The target is the putative transcriptional regulator protein YobU, from Bacillus.

Target sequence: MGFSHITHLDLKRFAGLSQRTSNALEMTEERRIPALWDQLWKQDMSALLSQAEKDKSIIALYSNYEQETNGFYTFSVGTFQEYDDILPGPYENIDLPASAYAVFTSRIGPIEEIVLETWKEIWTWDKRHLRTFTGDFEMYDQNAAVPQRAQVNIYVAIKK

Starting minibinder sequence: RLQTNEELKKIYKELAKKSKEMVKETEEELAKAGEENREVVEIKLLAAMLFVLHPLIAITQFQQ

Co-folded model of the target and the binder:
């Protein structure tokens, strides 16, 4: 699979658990992402899910990039919110501006294989110069519910 | 300091082991879940599986 289509989204409200990190940091003992997923796993998600958009997809969000892929970014795990209410701690509330997105669709397969393969397609995409790095996300919906036979969409923000 | 490829492989194996334990615990919880709790427990299962995935993505992207 690979590049699927371009779509335009209005402002998206996200709430979730966040950590500031970088790919270089994740290569050290100071890595932060595993602890974030562990925190979500232990979390009472009642408020997060009750205010989520209807399908309650889990969103892995990359935002606030310092230097595109080479610097620090905020990595977050949570949901897009249906309502304007601000969720209190421990959640960070993040607004993604209205934007065009290039949507990349994975093949159906083991989740640990397909997500990485899809990122490799994005990193080698001939139009990757259009990326704005204003907020990119992986969407884990019902099609990701069976880990051995998952399909995932990755949205990368692009210029209009 | 940056860790060597061998150090990173060992760390990945340790994270994968923890991920498998979280998955097993969550699958047991899912087997007991009523209809109303099933969606929450399925999200927990996804988090357990994704626990190791993003460190692998970061490692792969950094080494390219």
């Amino acid at each position: 699979m690979g590049f699927s289509h371009i779509t335009h989204l209005d402002l998206k409200r996200f709430a979730g658990l966040s950590q500031r990190t970088s790919n270089a940091l994740e290569m050290t003992e100071e890595r932060r992402i595993p602890a974030l997923w562990d925190q979500l796993w232990k979390q009472d998600m009642s408020a997060l899910l009750s205010q989520a958009e209807k399908d309650k997809s889990i969103i892995a969000l990359y935002s606030n990039y310092e230097q595109e892929t080479n610097g620090f970014y905020t990595f977050s795990v949570g949901t897009f919110q249906e309502y304007d209410d601000i969720l209190p701690g421990p959640y960070e509330n993040i607004d993604l501006p209205a934007s065009a997105y290039a949507v990349f669709t994975s093949r159906i397969g083991p989740i640990e294989e397909i997500v990485l393969e899809t990122w490799k397609e994005i990193w080698t995409w001939d139009k990757r110069h259009l990326r704005t790095f204003t907020g990119d996300f992986e969407m884990y919906d019902q099609n990701a519910a069976v880990p051995q036979r998952a399909q995932v969409n990755i949205y990368v923000a692009i210029k209009k | 300091r940056l860790q060597t490829n061998e150090e990173l492989k060992k760390i990945y194996k340790e994270l994968a082991k923890k991920s498998k334990e979280m998955v097993k615990e969550t699958e047991e919880e899912l087997a007991k879940a009523g209809e109303e709790n099933r969606e929450v427990v399925e999200i927990k299962l996804l988090a357990a599986m994704l626990f190791v995935l993003h460190p692998l993505i970061a490692i792969t992207q950094f080494q390219q």

Every structure and every change in binding here is a computer prediction, not a laboratory measurement.

## Round 1: L50D

We begin with L50D, in the binder's second helix, and predicted binding is far weaker. Leu50 rests against the target's Trp37, Ile111 and Tyr140, whereas the aspartate variant cannot be placed reliably. Burying a charge among those hydrophobic side chains is probably costly. The starting design remains the parent sequence, the one we build on.

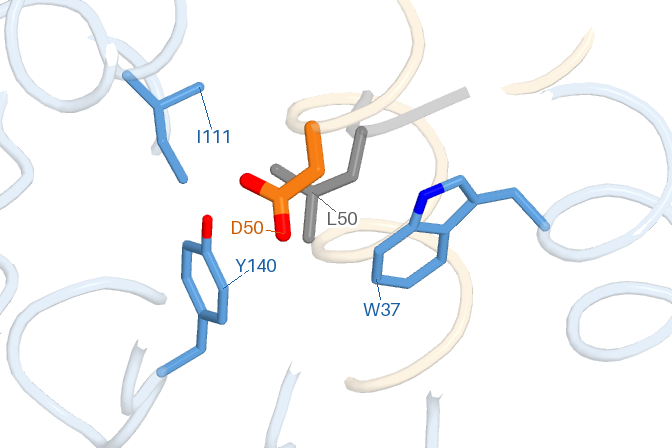
L50D overlaid on the earlier design's pose, with the old side chain gray, the new one orange, and target residues Trp37, Ile111 and Tyr140 blue. Here and below, any dashes link polar atoms that lie close in one sampled model; a bond that most other predictions lack is treated as absent in the text.

## Round 2: M49R

Next door, M49R gives a large predicted gain. Arg49 lies against the target's Pro147, just as methionine does, while binder residues Leu53 and His54 pick up contacts with target Tyr140. The helix may be settling more snugly, though the contact at position 49 itself does not explain the gain. This variant becomes the parent sequence.

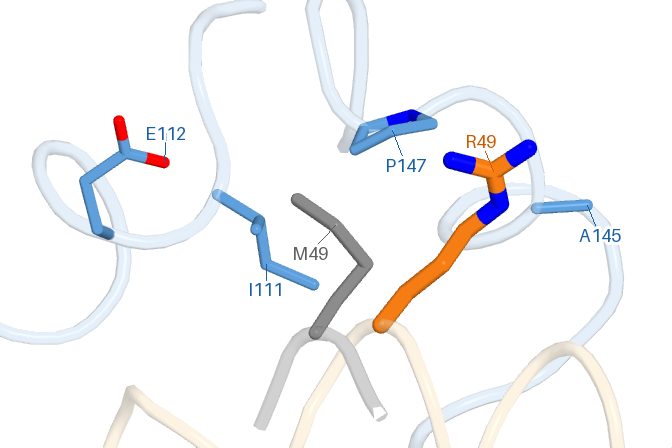
M49R with target residues Ile111, Glu112, Ala145 and Pro147.

## Round 3: H54F and F62M

With H54F and F62M together in the second helix, the modelled interface deteriorates sharply. His54 sits among the target's Ile33, Phe75 and Tyr140 and hydrogen-bonds to its Trp37 and Glu138. Phenylalanine cannot make those bonds, and lies against target Glu26, Ile33 and Pro34, while binder Pro55 loses touch with Pro34.

Met62 keeps phenylalanine's contact with target Met27 but gives up Ala24. The lost histidine bonds look the likelier cause, although the pair does not separate the two effects. We keep neither mutation.

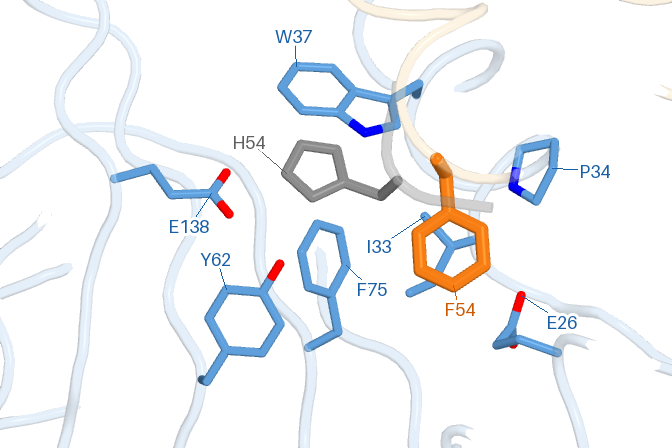
H54F among target residues Glu26, Ile33, Pro34, Trp37, Phe75 and Glu138.

## Round 4: A16K and I43F

Now take one mutation in each helix, A16K and I43F: predicted binding is about the same. Ala16 has no stable partner, and lysine only grazes the target's Glu112. Phe43 retains isoleucine's contacts with target Met45, Leu49 and Ile58, trading Lys56 for Ser57 and Thr79. This hydrophobic patch seems to accept a ring without rewarding it, and the parent sequence stands.

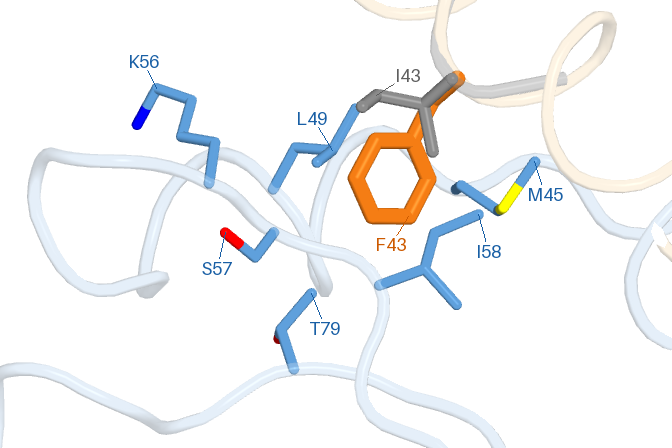
I43F with target residues Met45, Leu49, Lys56, Ser57, Ile58 and Thr79.

## Round 5: I11T

In the first helix, I11T scores roughly level with the parent sequence. Ile11 leans on the target's Arg31, which the smaller threonine hardly reaches, and binder Gln64 gains a contact with target Trp123. The isoleucine contact appears dispensable, but the mutation is not carried forward.

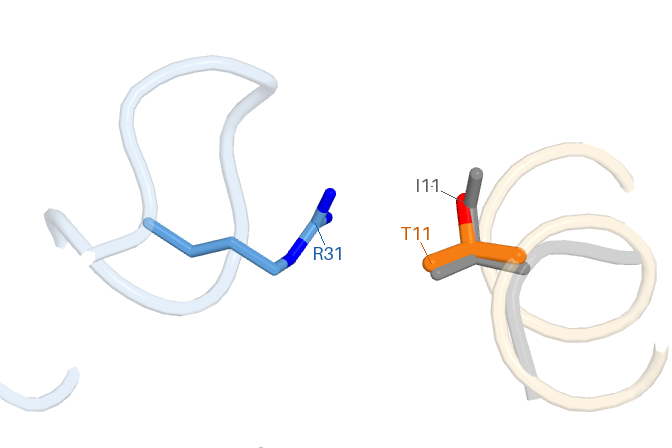
I11T beside target residue Arg31.

## Round 6: P55W and I59V

Back in the second helix we try P55W with I59V, and the result is expected to be a much stronger binder. Pro55 touches the target's Pro34. Tryptophan keeps that contact, spreads onto target Glu26 and Arg31, and hydrogen-bonds to the Glu26 backbone. Val59 holds on to isoleucine's partner, target Met27, and adds Glu26.

Contacts also shift elsewhere: binder Ala47 reaches target Leu40, for example, while binder Leu53 leaves target Tyr140. The indole offers a broad surface and a hydrogen-bond donor, and removing proline may steady the helix, but we cannot credit either mutation alone. Both join M49R in the parent sequence.

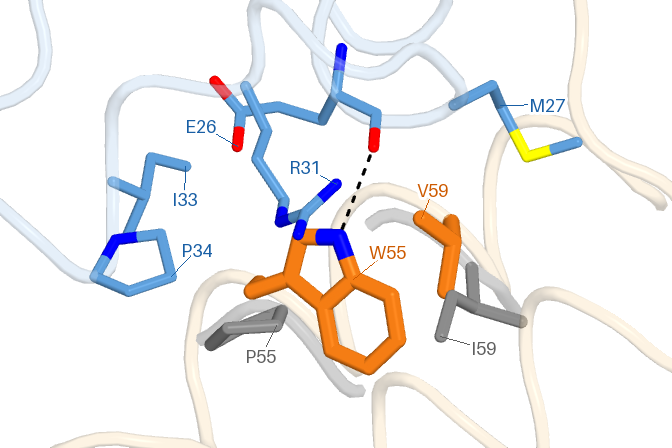
P55W and I59V with target residues Glu26, Met27, Arg31, Ile33 and Pro34.

## Round 7: V40M and F51M

V40M and F51M, on the same helix, leave predicted binding essentially unchanged. Val40 only brushes the target's Met45 and Leu49, while the longer methionine settles against both and Ser46. Met51 covers target Pro34 and Asp38 as phenylalanine does, so a ring may be unnecessary there.

The variant also loses a hydrogen bond that the current parent sequence makes from binder Arg49 to the backbone of target Ala145. We set the pair aside.

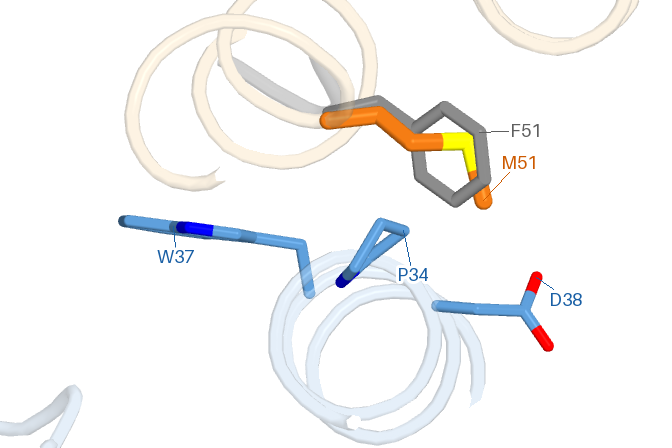
F51M with target residues Pro34, Trp37 and Asp38.

## Round 8: R49N

Returning to position 49, R49N brings no appreciable predicted gain or loss. Asparagine still meets the target's Pro147 but lacks arginine's bond to the Ala145 backbone. In this background, then, neither that bond nor the positive charge seems essential. Arg49 stays.

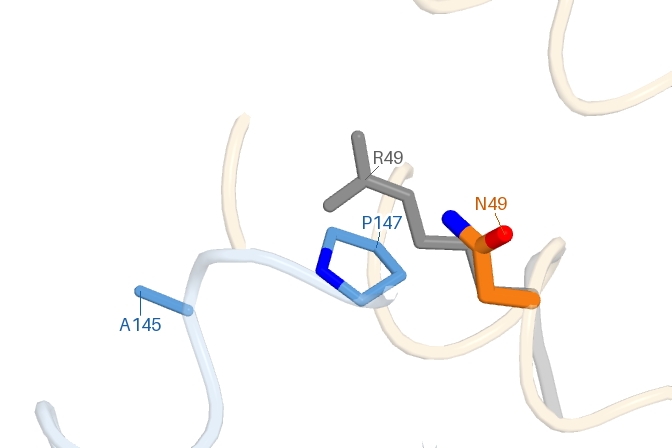
R49N beside target residues Ala145 and Pro147.

## Round 9: F62I

Near the end of the second helix, F62I scores about the same as the parent sequence. Isoleucine covers the same target residues as phenylalanine, Asn23, Ala24 and Met27, which suggests that an aliphatic side chain is enough. We retain Phe62.

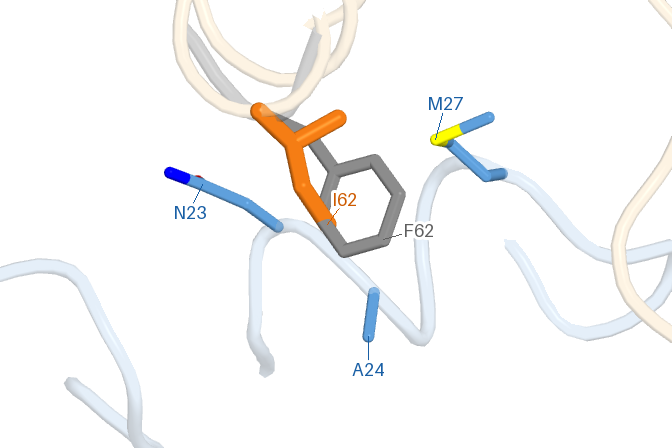
F62I with target residues Asn23, Ala24 and Met27.

## Round 10: R1Y

At the binder's amino terminus, R1Y makes little difference to predicted binding. Arginine and tyrosine both merely skim the target's Met27 and Thr28, so this loop position probably contributes little. The parent sequence is unchanged.

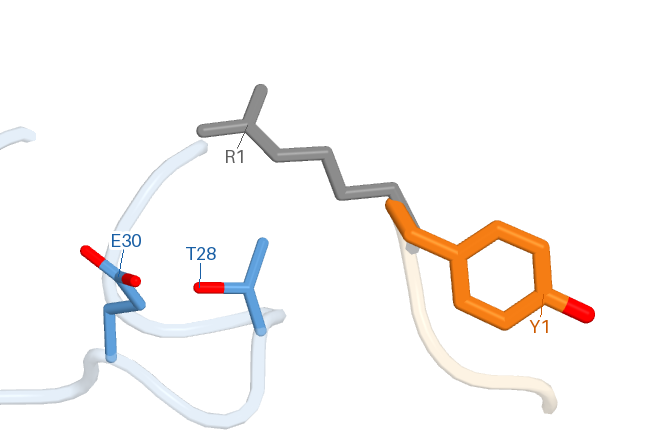
R1Y with target residues Thr28 and Glu30.

## Round 11: Q3M and R49E

Combine Q3M in that loop with R49E, and the modelled interface holds steady. Met3 preserves glutamine's contacts with target Met27 and Thr28 and adds Glu29. Its hydrogen bond to Met27 also survives, as we might expect of a bond between backbones.

Glu49 stays on target Pro147 without the bond to Ala145. Even a charge reversal is tolerated here, at least in this pairing, but neither mutation is adopted.

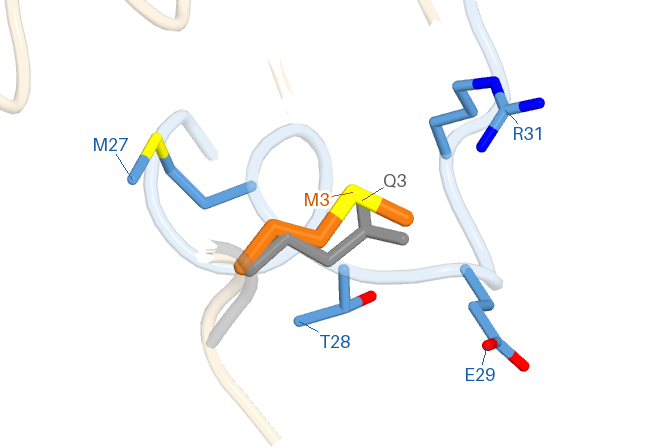
Q3M with target residues Met27, Thr28, Glu29 and Arg31.

## Round 12: V52L

V52L, midway along the second helix, is expected to bind about as well as the parent sequence. Valine scarcely reaches the target's Glu112, and leucine finds no lasting contact, so there seems little to lose. We stay with valine.

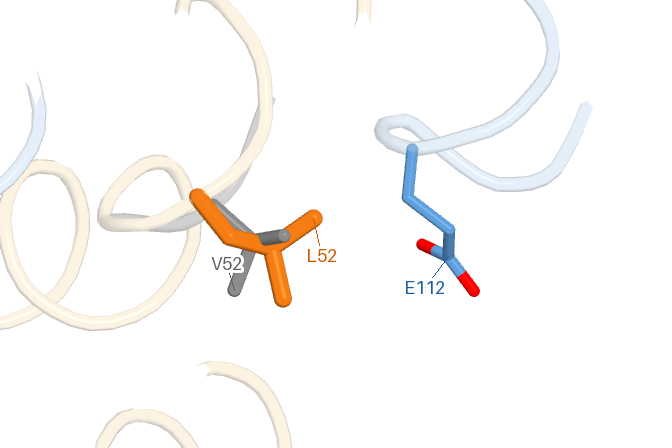
V52L with target residue Glu112.

## Round 13: I43F and L50F

I43F returns, this time with L50F, and predicted binding hardly moves. Phe43 adds target Leu40 and Leu48 to isoleucine's partners, Met45, Leu49 and Ile58. Phe50 matches leucine's contacts with target Trp37, Ile111 and Tyr140. Set beside the aspartate result, that suggests hydrophobic character matters more than exact shape at position 50.

Meanwhile, binder His54 and Arg49 lose their hydrogen bonds to target Trp37 and Ala145, respectively, perhaps offsetting the extra packing. The parent sequence carries on as it is.

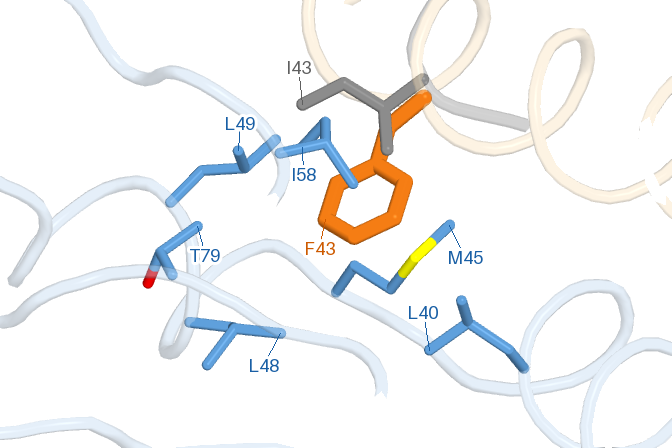
I43F among target residues Leu40, Met45, Leu48, Leu49 and Ile58.

## Round 14: A58S and F62V

Toward the end of that helix, A58S with F62V scores on a par with the parent sequence. Ser58 keeps alanine's contacts with target Asn23 and Glu26 and forms hydrogen bonds to Asn23 and Tyr73. The smaller Val62 still touches target Asn23 and Met27 but misses Ala24.

The effects may cancel, or the new bonds may only repay the cost of taking a hydroxyl out of water. Neither mutation goes forward.

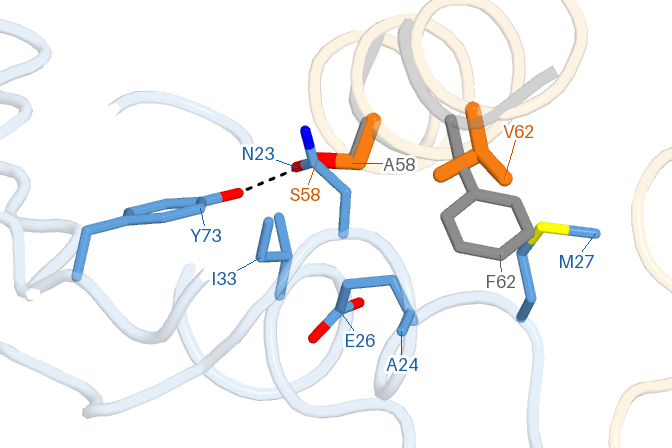
A58S and F62V with target residues Asn23, Ala24, Glu26, Met27 and Tyr73.

## Round 15: F62Y

With F62Y, predicted binding stays much as it is. Tyrosine lies on the target's Asn23, Ala24 and Met27 just as phenylalanine does, and its hydroxyl brings no evident new interaction. Phe62 remains.

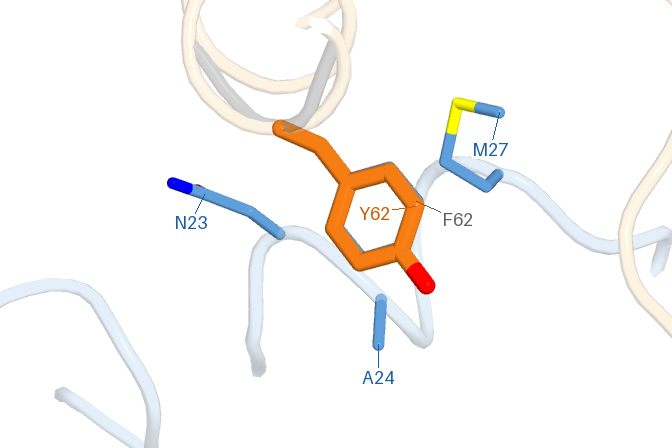
F62Y beside target residues Asn23, Ala24 and Met27.

## Round 16: E25L and R49I

Pairing E25L in the first helix with R49I in the second, the modelled interface neither improves nor deteriorates noticeably. Leu25 takes over glutamate's contact with target Trp41. Ile49 keeps target Pro147 but has no side-chain donor for the Ala145 backbone. Neither contact appears to need a charge, and we keep the parent sequence.

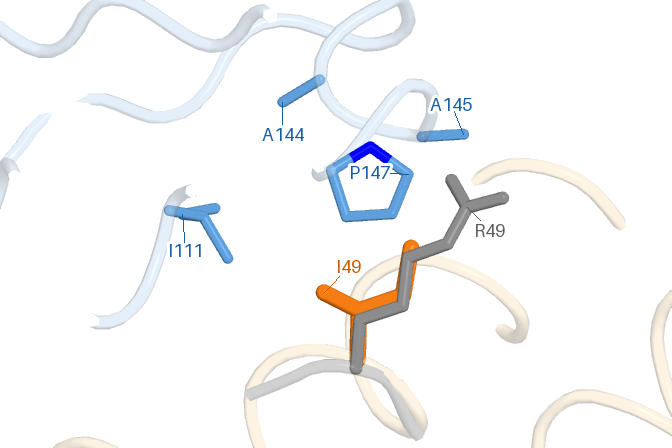
R49I with target residues Ile111, Ala144, Ala145 and Pro147.

## What the predictions favor

The best design overall carries M49R, P55W and I59V, and its predicted binding is far stronger than that of the start.

Final sequence: RLQTNEELKKIYKELAKKSKEMVKETEEELAKAGEENREVVEIKLLAARLFVLHWLIAVTQFQQ

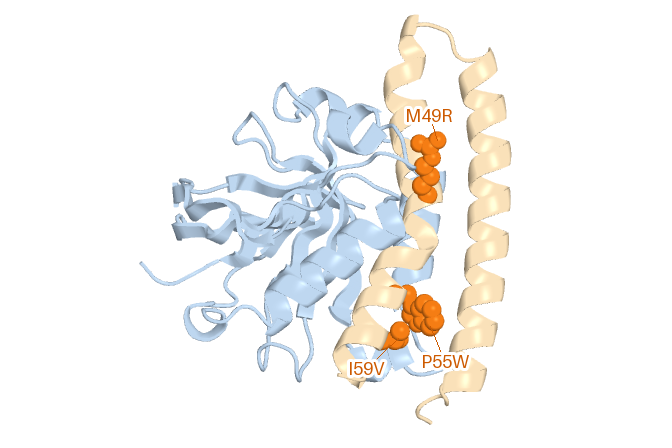
The whole final complex, with the target pale blue, the binder pale orange and the side chains that differ from the start as orange spheres.

So what does YobU want? The predictions favor a largely hydrophobic face on the binder's second helix, supported by the first helix, where Lys18 forms a salt bridge with target Asp38. Binder position 50 takes leucine or phenylalanine against target Trp37, Ile111 and Tyr140, and position 43 takes isoleucine or phenylalanine against target Met45, Leu49 and Ile58.

Within that face, they favor histidine at 54, hydrogen-bonded to target Trp37, Glu138 and Tyr140, and the combination of Trp55 and Val59 around target Glu26. At binder position 49, arginine scores far above methionine, yet asparagine does about as well in the later background, as do glutamate and isoleucine in paired mutations, so no single chemistry stands out. Position 62 accepts several aromatic or aliphatic side chains, and the mutations tried at 1, 11 and 52 make little difference.

Above all, the predictions argue against putting aspartate into the hydrophobic site at binder position 50 and, less certainly, against trading the polar ring of His54 for one that cannot hydrogen-bond.